The target was an N-acetyltransferase from Sphingobacterium, or possibly one domain of it.

Target sequence: MEIVLTDTRNITADQILPLYEANAWSAAQKSDRLLKGLINSHSLITAWNGDILVGLGNAISDGHLVVYYPHLLVLPSYQGKGIGHLIMDKMQQIYKDFHMQMLTADGKAIDFYKKVGFERAGQTEPMWIYSGGDH

Starting nanobody, numbered sequentially along the chain: QVQLQESGGGLVQAGGSLRLSCAASGSDSPIYMSGWYRQAPGKQRELVAHSGVVSKPDYADSVKGRFTISRDNAKNTVYLQMNSLKPEDTAVYYCNALMSVTDTLWVLYWGQGTQVTVSS

In silico complex, binder last:
Amino acid sequence: MEIVLTDTRNITADQILPLYEANAWSAAQKSDRLLKGLINSHSLITAWNGDILVGLGNAISDGHLVVYYPHLLVLPSYQGKGIGHLIMDKMQQIYKDFHMQMLTADGKAIDFYKKVGFERAGQTEPMWIYSGGDH
Amino acid sequence: QVQLQESGGGLVQAGGSLRLSCAASGSDSPIYMSGWYRQAPGKQRELVAHSGVVSKPDYADSVKGRFTISRDNAKNTVYLQMNSLKPEDTAVYYCNALMSVTDTLWVLYWGQGTQVTVSS
Repeated sequence: MEIVLTDTRNITADQILPLYEANAWSAAQKSDRLLKGLINSHSLITAWNGDILVGLGNAISDGHLVVYYPHLLVLPSYQGKGIGHLIMDKMQQIYKDFHMQMLTADGKAIDFYKKVGFERAGQTEPMWIYSGGDH
Repeated sequence: QVQLQESGGGLVQAGGSLRLSCAASGSDSPIYMSGWYRQAPGKQRELVAHSGVVSKPDYADSVKGRFTISRDNAKNTVYLQMNSLKPEDTAVYYCNALMSVTDTLWVLYWGQGTQVTVSS
């Protein structure tokens, strides 16, 4: 198995939908919006096994001070092989000098992000208006 | 063509130490990320240690405090220092490394593995 990472934007809805559906993310129900959002990210790292998209992560940023990481997904059958770490290490290299790198995480993802260097924001609490169905 | 070669495995008494090496050849590209994995008979391959360029090293709970991942960028070589070895550490150890092929393409390479056997 040879995993290849790239930052090119040559992806299609047909390639991304299986990844999101296998992870049960509600964003899969809005495939045109999902694709446009991913393509317009400040950074997009995709991971491939041949023609199969096995993982991705994106970043939204002003390019100077702050970055937010909305999505990091790996196909369940490819989890435990370090692909999430590979994507996040590339992201952290891009944004290493920024004042703030932020994300939200729940469940099992909290432990993963702690291992890659994130921490809870102390007494600062995130605030959102959320329209998704999965929390 | 890029190749990863592990070395430094072998037989050691419980409580002993080994240092594994993973040398990358066939490219001048730096190692952007690397990791050590192990697979014991009848078990799935598991992450042991992972290191990126900017991120702190991460370790499996079972090896924290005993194992240390490090690298020598001039030699394109990654190391795993294994101290206080236990029979439960017996496994084939594999390294991997993410290396640039072009400005927009990175490939994850794997080594062939090296056997570590810890006798009681």

Every structure and binding outcome here was predicted by computer, and nothing was measured.

## Positions 32, 58 and 98

The first mutant had arginine in place of Tyr32, tyrosine in place of Asp58 and isoleucine in place of Leu98. On the target, Tyr32 had grazed Asp89, Lys90 and Gln93, Asp58 had rested against Lys115, and Leu98 had touched Leu5, Leu86 and Lys90.

It was far inferior by the score to the starting design, which remained the reference. No reliable complex emerged, and no single change could be blamed.

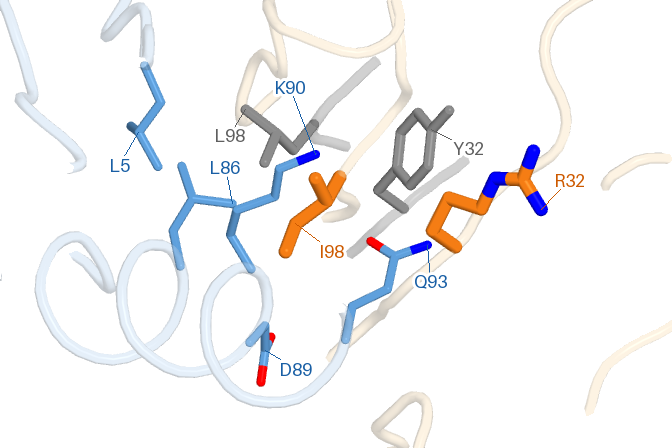
Isoleucine for Leu98 and arginine for Tyr32 near target Leu5, Leu86, Asp89, Lys90 and Gln93, with old side chains gray, new ones orange and the target blue. In every panel, a dashed line is a polar contact in that particular model; the text follows the consensus of the predictions, so the two can differ.

## Positions 32 and 58

Next came asparagine in place of Tyr32, at the fringe of the interface in CDR1, and glutamine in place of Asp58, beside target Lys115 in CDR2.

Expected to be a stronger binder, this mutant became the reference. Asn32 hydrogen-bonded to target Gln93, and Gln58 to the backbone of target Lys115. Either amide may have helped by turning a simple contact into a polar bond.

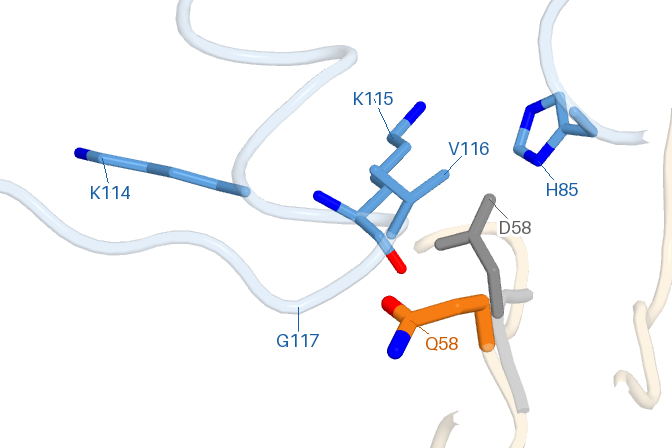
Glutamine for Asp58 near target His85 and Lys115.

## Position 98

Isoleucine in place of Leu98 was now tried alone. This CDR3 leucine had leaned on target Leu86 and Lys90.

The mutant was far inferior by the score, and its placement on the target was uncertain. Isoleucine is equally hydrophobic but branches nearer the backbone, so the site probably depended on leucine's shape.

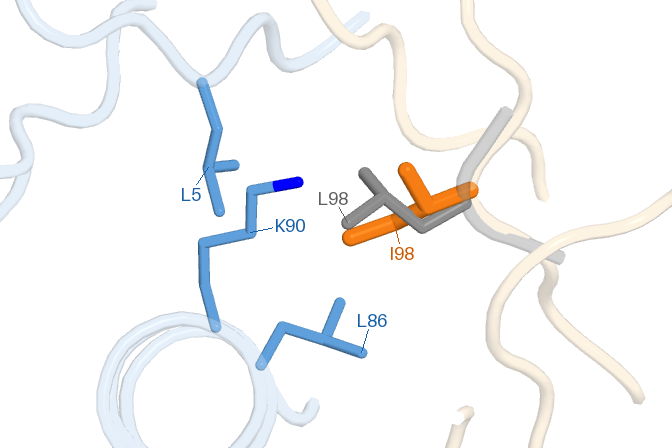
Isoleucine for Leu98 near target Leu5, Leu86 and Lys90.

## Positions 105 to 107

CDR3 received isoleucine in place of Leu105, tyrosine in place of Trp106 and proline in place of Val107. Leu105 had touched target Val4, and Val107 target Glu2 and Val4. Trp106 had paired backbones with target Leu5 and also covered Thr6, Asp7 and Lys90.

A much weaker binder was expected, with no dependable binding arrangement. Proline may have disrupted the pairing along the target's strand, though its effect was not isolated.

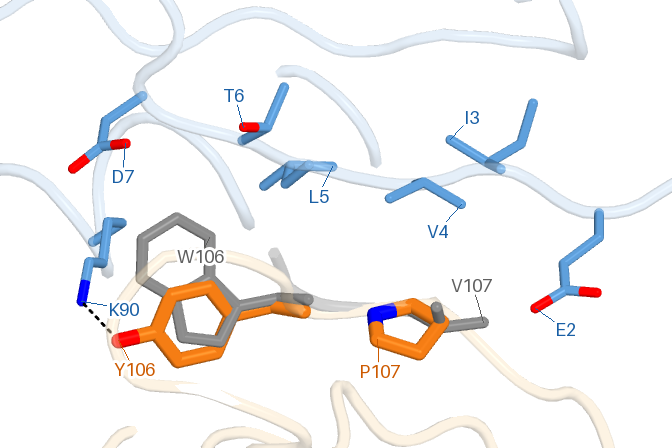
Tyrosine for Trp106 and proline for Val107 along target Glu2 to Asp7 and Lys90.

## Position 33

This mutant carried aspartate in place of Met33, which had lain against Leu86 and Asp89 on a target helix.

It was far superior by the score and became the reference. Asp33 kept both contacts, while binder Asn32 switched its hydrogen bond from target Gln93 to Lys90. The contacts did not readily explain so large a gain, since Asp33 sat near the like charge of target Asp89.

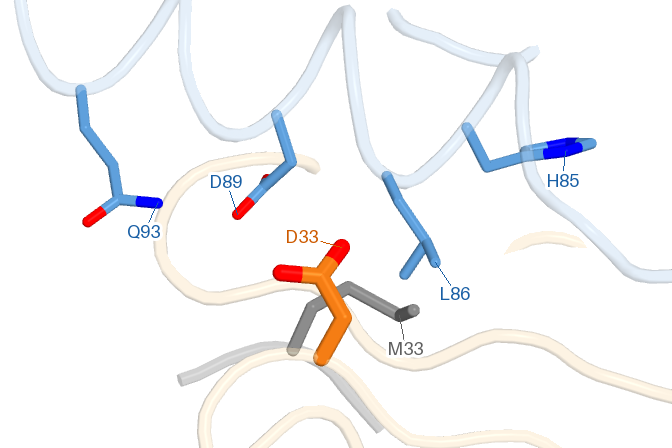
Aspartate for Met33 near target His85, Leu86 and Asp89.

## Positions 33, 58 and 103

The changes were tyrosine in place of Asp33, arginine in place of Gln58 and glycine in place of Asp103. On the target, Asp33 had touched Leu86 and Asp89, Gln58 had hydrogen-bonded to His85 and the Lys115 backbone, and Asp103 had brushed Asp7.

The mutant was expected to bind far more weakly. Tyr33 additionally reached target His85, while Arg58 lost the backbone bond and brought positive charge near target Lys115. That repulsion or the loss of Asp33 could have been responsible.

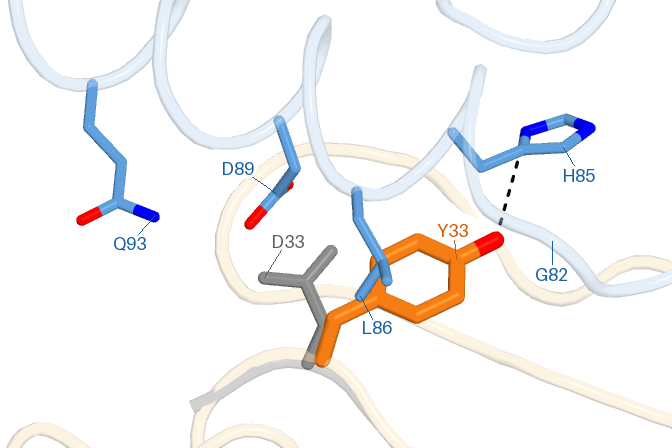
Tyrosine for Asp33 near target His85, Leu86 and Asp89.

## Position 53

CDR2 took lysine in place of Val53, which had touched target Gln93 and bonded through its backbone to target Asp89.

By the score it was about level with the reference, which was kept. Lys53 preserved both contacts, suggesting that neither required valine. Binder Asn32 moved its bond back to target Gln93.

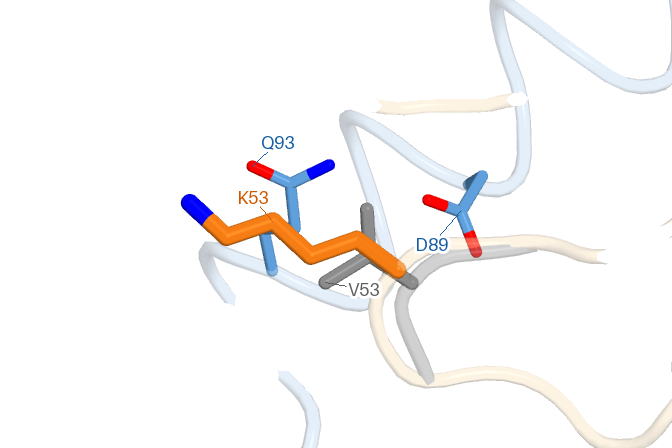
Lysine for Val53 near target Asp89 and Gln93.

## Position 56

Another mutant had arginine in place of Lys56, a CDR2 residue without lasting target contact.

Expected binding was essentially unchanged, and the reference stayed. Arginine kept the charge and likewise found no steady partner.

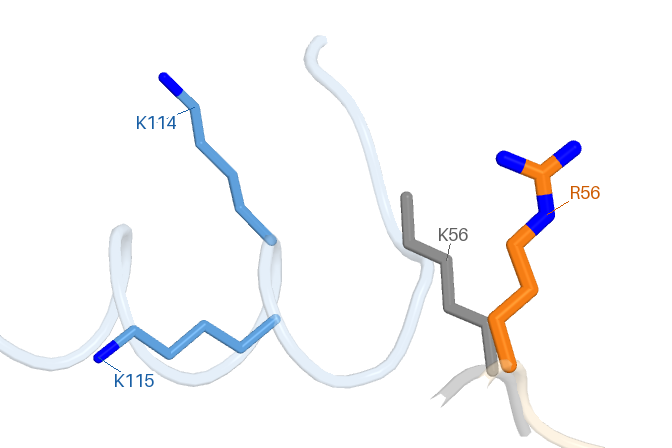
Arginine for Lys56 with target Lys114 and Lys115.

## Positions 53 and 105

Arginine went in place of both Val53, beside target Asp89 and Gln93, and Leu105, against target Val4.

This mutant was inferior by the score. Arg53 gained a hydrogen bond to target Gln93 but approached the like charge of Lys90. Arg105 still touched target Val4, while binder Trp106 lost contact with target Asp7. The added positive charge may have hurt, though lysine at 53 had been tolerated.

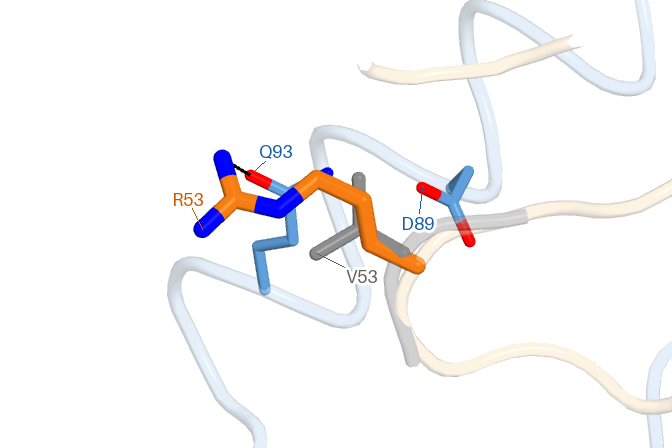
Arginine for Val53 near target Asp89 and Gln93.

## Positions 32, 58 and 108

This mutant combined phenylalanine in place of Asn32, asparagine in place of Gln58 and glycine in place of Leu108. On the target, Asn32 had bonded to Lys90, and Gln58 to His85 and Lys115. Leu108 had paired backbones with target Ile3 and nestled against Ile3 and Leu86.

It was expected to be a far weaker binder, and the prediction found no convincing complex. Any of the three changes might have contributed.

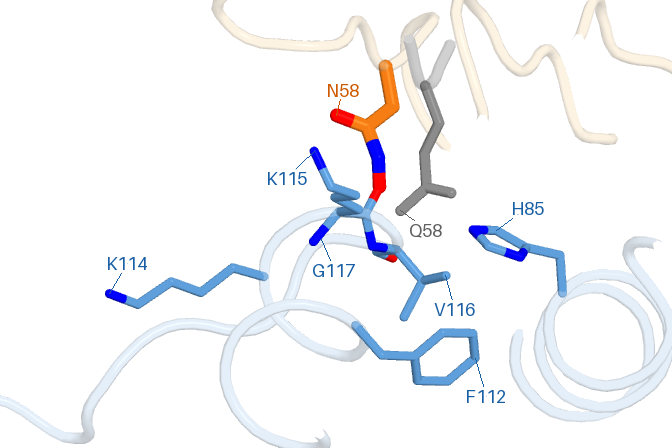
Asparagine for Gln58 near target His85 and Lys115.

## Position 108

Glycine in place of Leu108 was then tested alone, removing the side chain that had bridged target Ile3 and Leu86.

The result was far inferior by the score, again without a trustworthy complex. Leucine probably supplied a hydrophobic anchor and steadied the backbone pairing, which flexible glycine could not do.

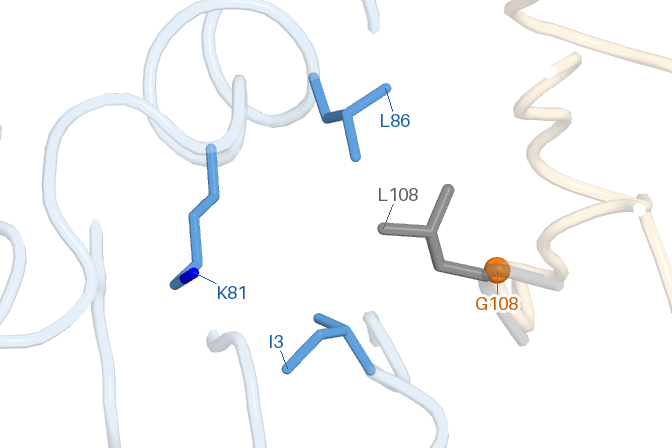
Glycine for Leu108 near target Ile3, Lys81 and Leu86.

## Positions 54 and 98

Here the binder had serine in place of Val54, which had touched target Gln92 and Gln93, and tyrosine in place of Leu98, which had touched target Leu5 and Leu86.

Much weaker binding was expected, and the binder could not be placed with confidence. A bulky ring may have fitted poorly where even isoleucine had been costly, although serine could have shared the blame.

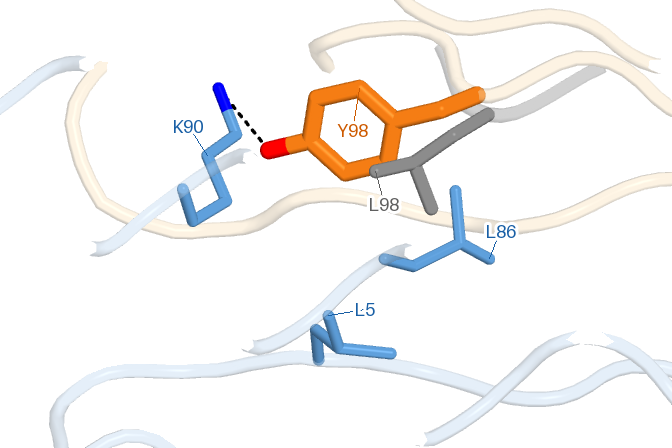
Tyrosine for Leu98 near target Leu5, Leu86 and Lys90.

## Position 106

The sole change was tyrosine in place of Trp106, whose contacts had spanned target Leu5, Thr6, Asp7 and Lys90.

By the score, the mutant was inferior. Tyr106 kept the backbone bond to target Leu5, but of the packing contacts only Lys90 remained. Binder Thr104 also lost its backbone bond to target Asp7. Tryptophan's larger ring apparently helped seat the neighbouring loop.

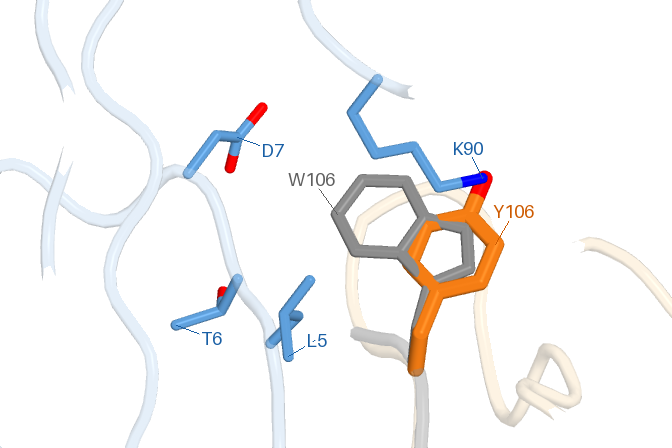
Tyrosine for Trp106 near target Leu5, Thr6, Asp7 and Lys90.

## Positions 58, 104 and 105

This mutant had aspartate in place of Gln58, serine in place of Thr104 and glutamate in place of Leu105. Gln58 had bonded to target His85 and Lys115, Thr104's backbone had bonded to target Thr6 and Asp7, and Leu105 had touched target Val4.

A stronger binder was expected, and it became the reference. Ser104 kept the backbone bonds and added a hydrogen bond to target Asp7, while Glu105 still touched target Val4. The restored Asp58 bonded to target His85 and lay against Lys115. The new serine bond or favorable charge may have helped, but the changes were not separated.

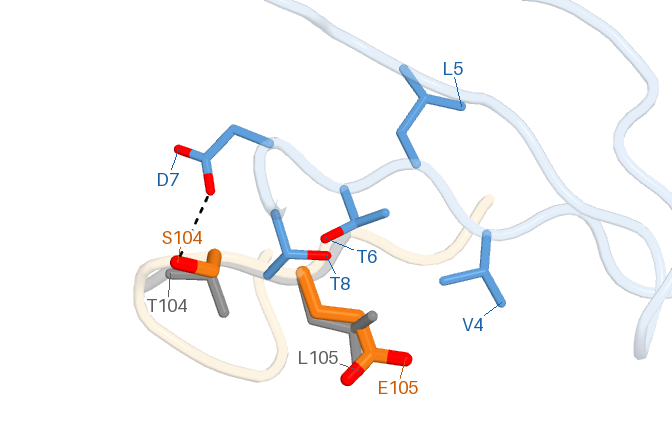
Serine for Thr104 and glutamate for Leu105 along target Val4 to Thr8.

## Position 33 revisited

Asparagine in place of Asp33 removed the negative charge from a side chain touching target Leu86 and Asp89.

The mutant was inferior by the score. Asn33 kept both contacts, but binder Asn32 lost its bond to target Lys90. Since the two side chains are similar in size, the charge itself seemed useful, perhaps through longer-range attraction to that lysine.

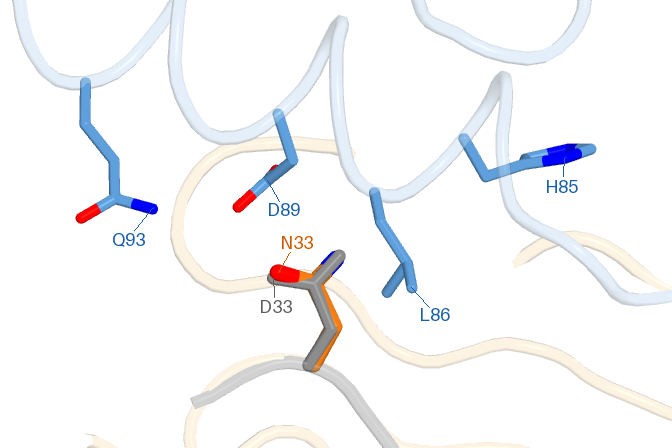
Asparagine for Asp33 near target His85, Leu86 and Asp89.

## Position 53 revisited

Lysine in place of Val53, beside target Asp89 and Gln93, was tried in the updated reference.

Expected binding was again about the same, and the change was not kept. Both contacts persisted, consistent with a tolerant position.

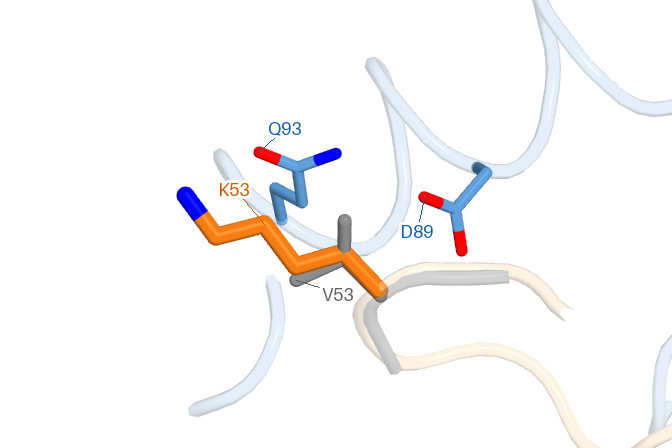
Lysine for Val53 beside target Asp89 and Gln93.

## The resulting design

The best design carried Asn32, Asp33, Ser104 and Glu105 as its four differences from the start. It was far superior by the score, with a confidently predicted interface.

Final sequence: QVQLQESGGGLVQAGGSLRLSCAASGSDSPINDSGWYRQAPGKQRELVAHSGVVSKPDYADSVKGRFTISRDNAKNTVYLQMNSLKPEDTAVYYCNALMSVTDSEWVLYWGQGTQVTVSS

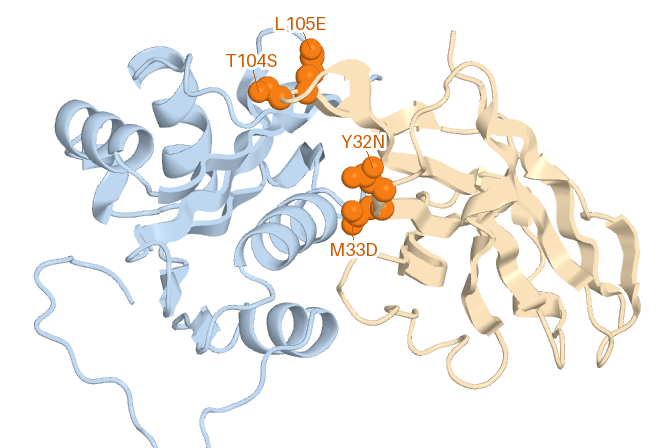
The final complex, with the target pale blue, the binder pale orange and the changed side chains as orange spheres.

The predictions favored a CDR3 that paired its backbone with the target from Ile3 to Asp7, anchored by the binder's Leu98, Trp106 and Leu108. They disfavored isoleucine at 98, a smaller ring at 106 and glycine at 108. Binder position 105 accepted glutamate, and serine at 104 offered an extra bond to target Asp7.

Along the target's helix from His85 to Gln93, the predictions preferred aspartate at binder position 33 over methionine or asparagine, despite the nearby target Asp89. The better designs also had asparagine at 32 and aspartate or glutamine at 58, facing target His85 and Lys115. Binder positions 53 and 56 tolerated lysine and arginine respectively, without gain. Arginine near target Lys90 or Lys115 appeared only in poorer combinations, so the predictions leaned against adding it there.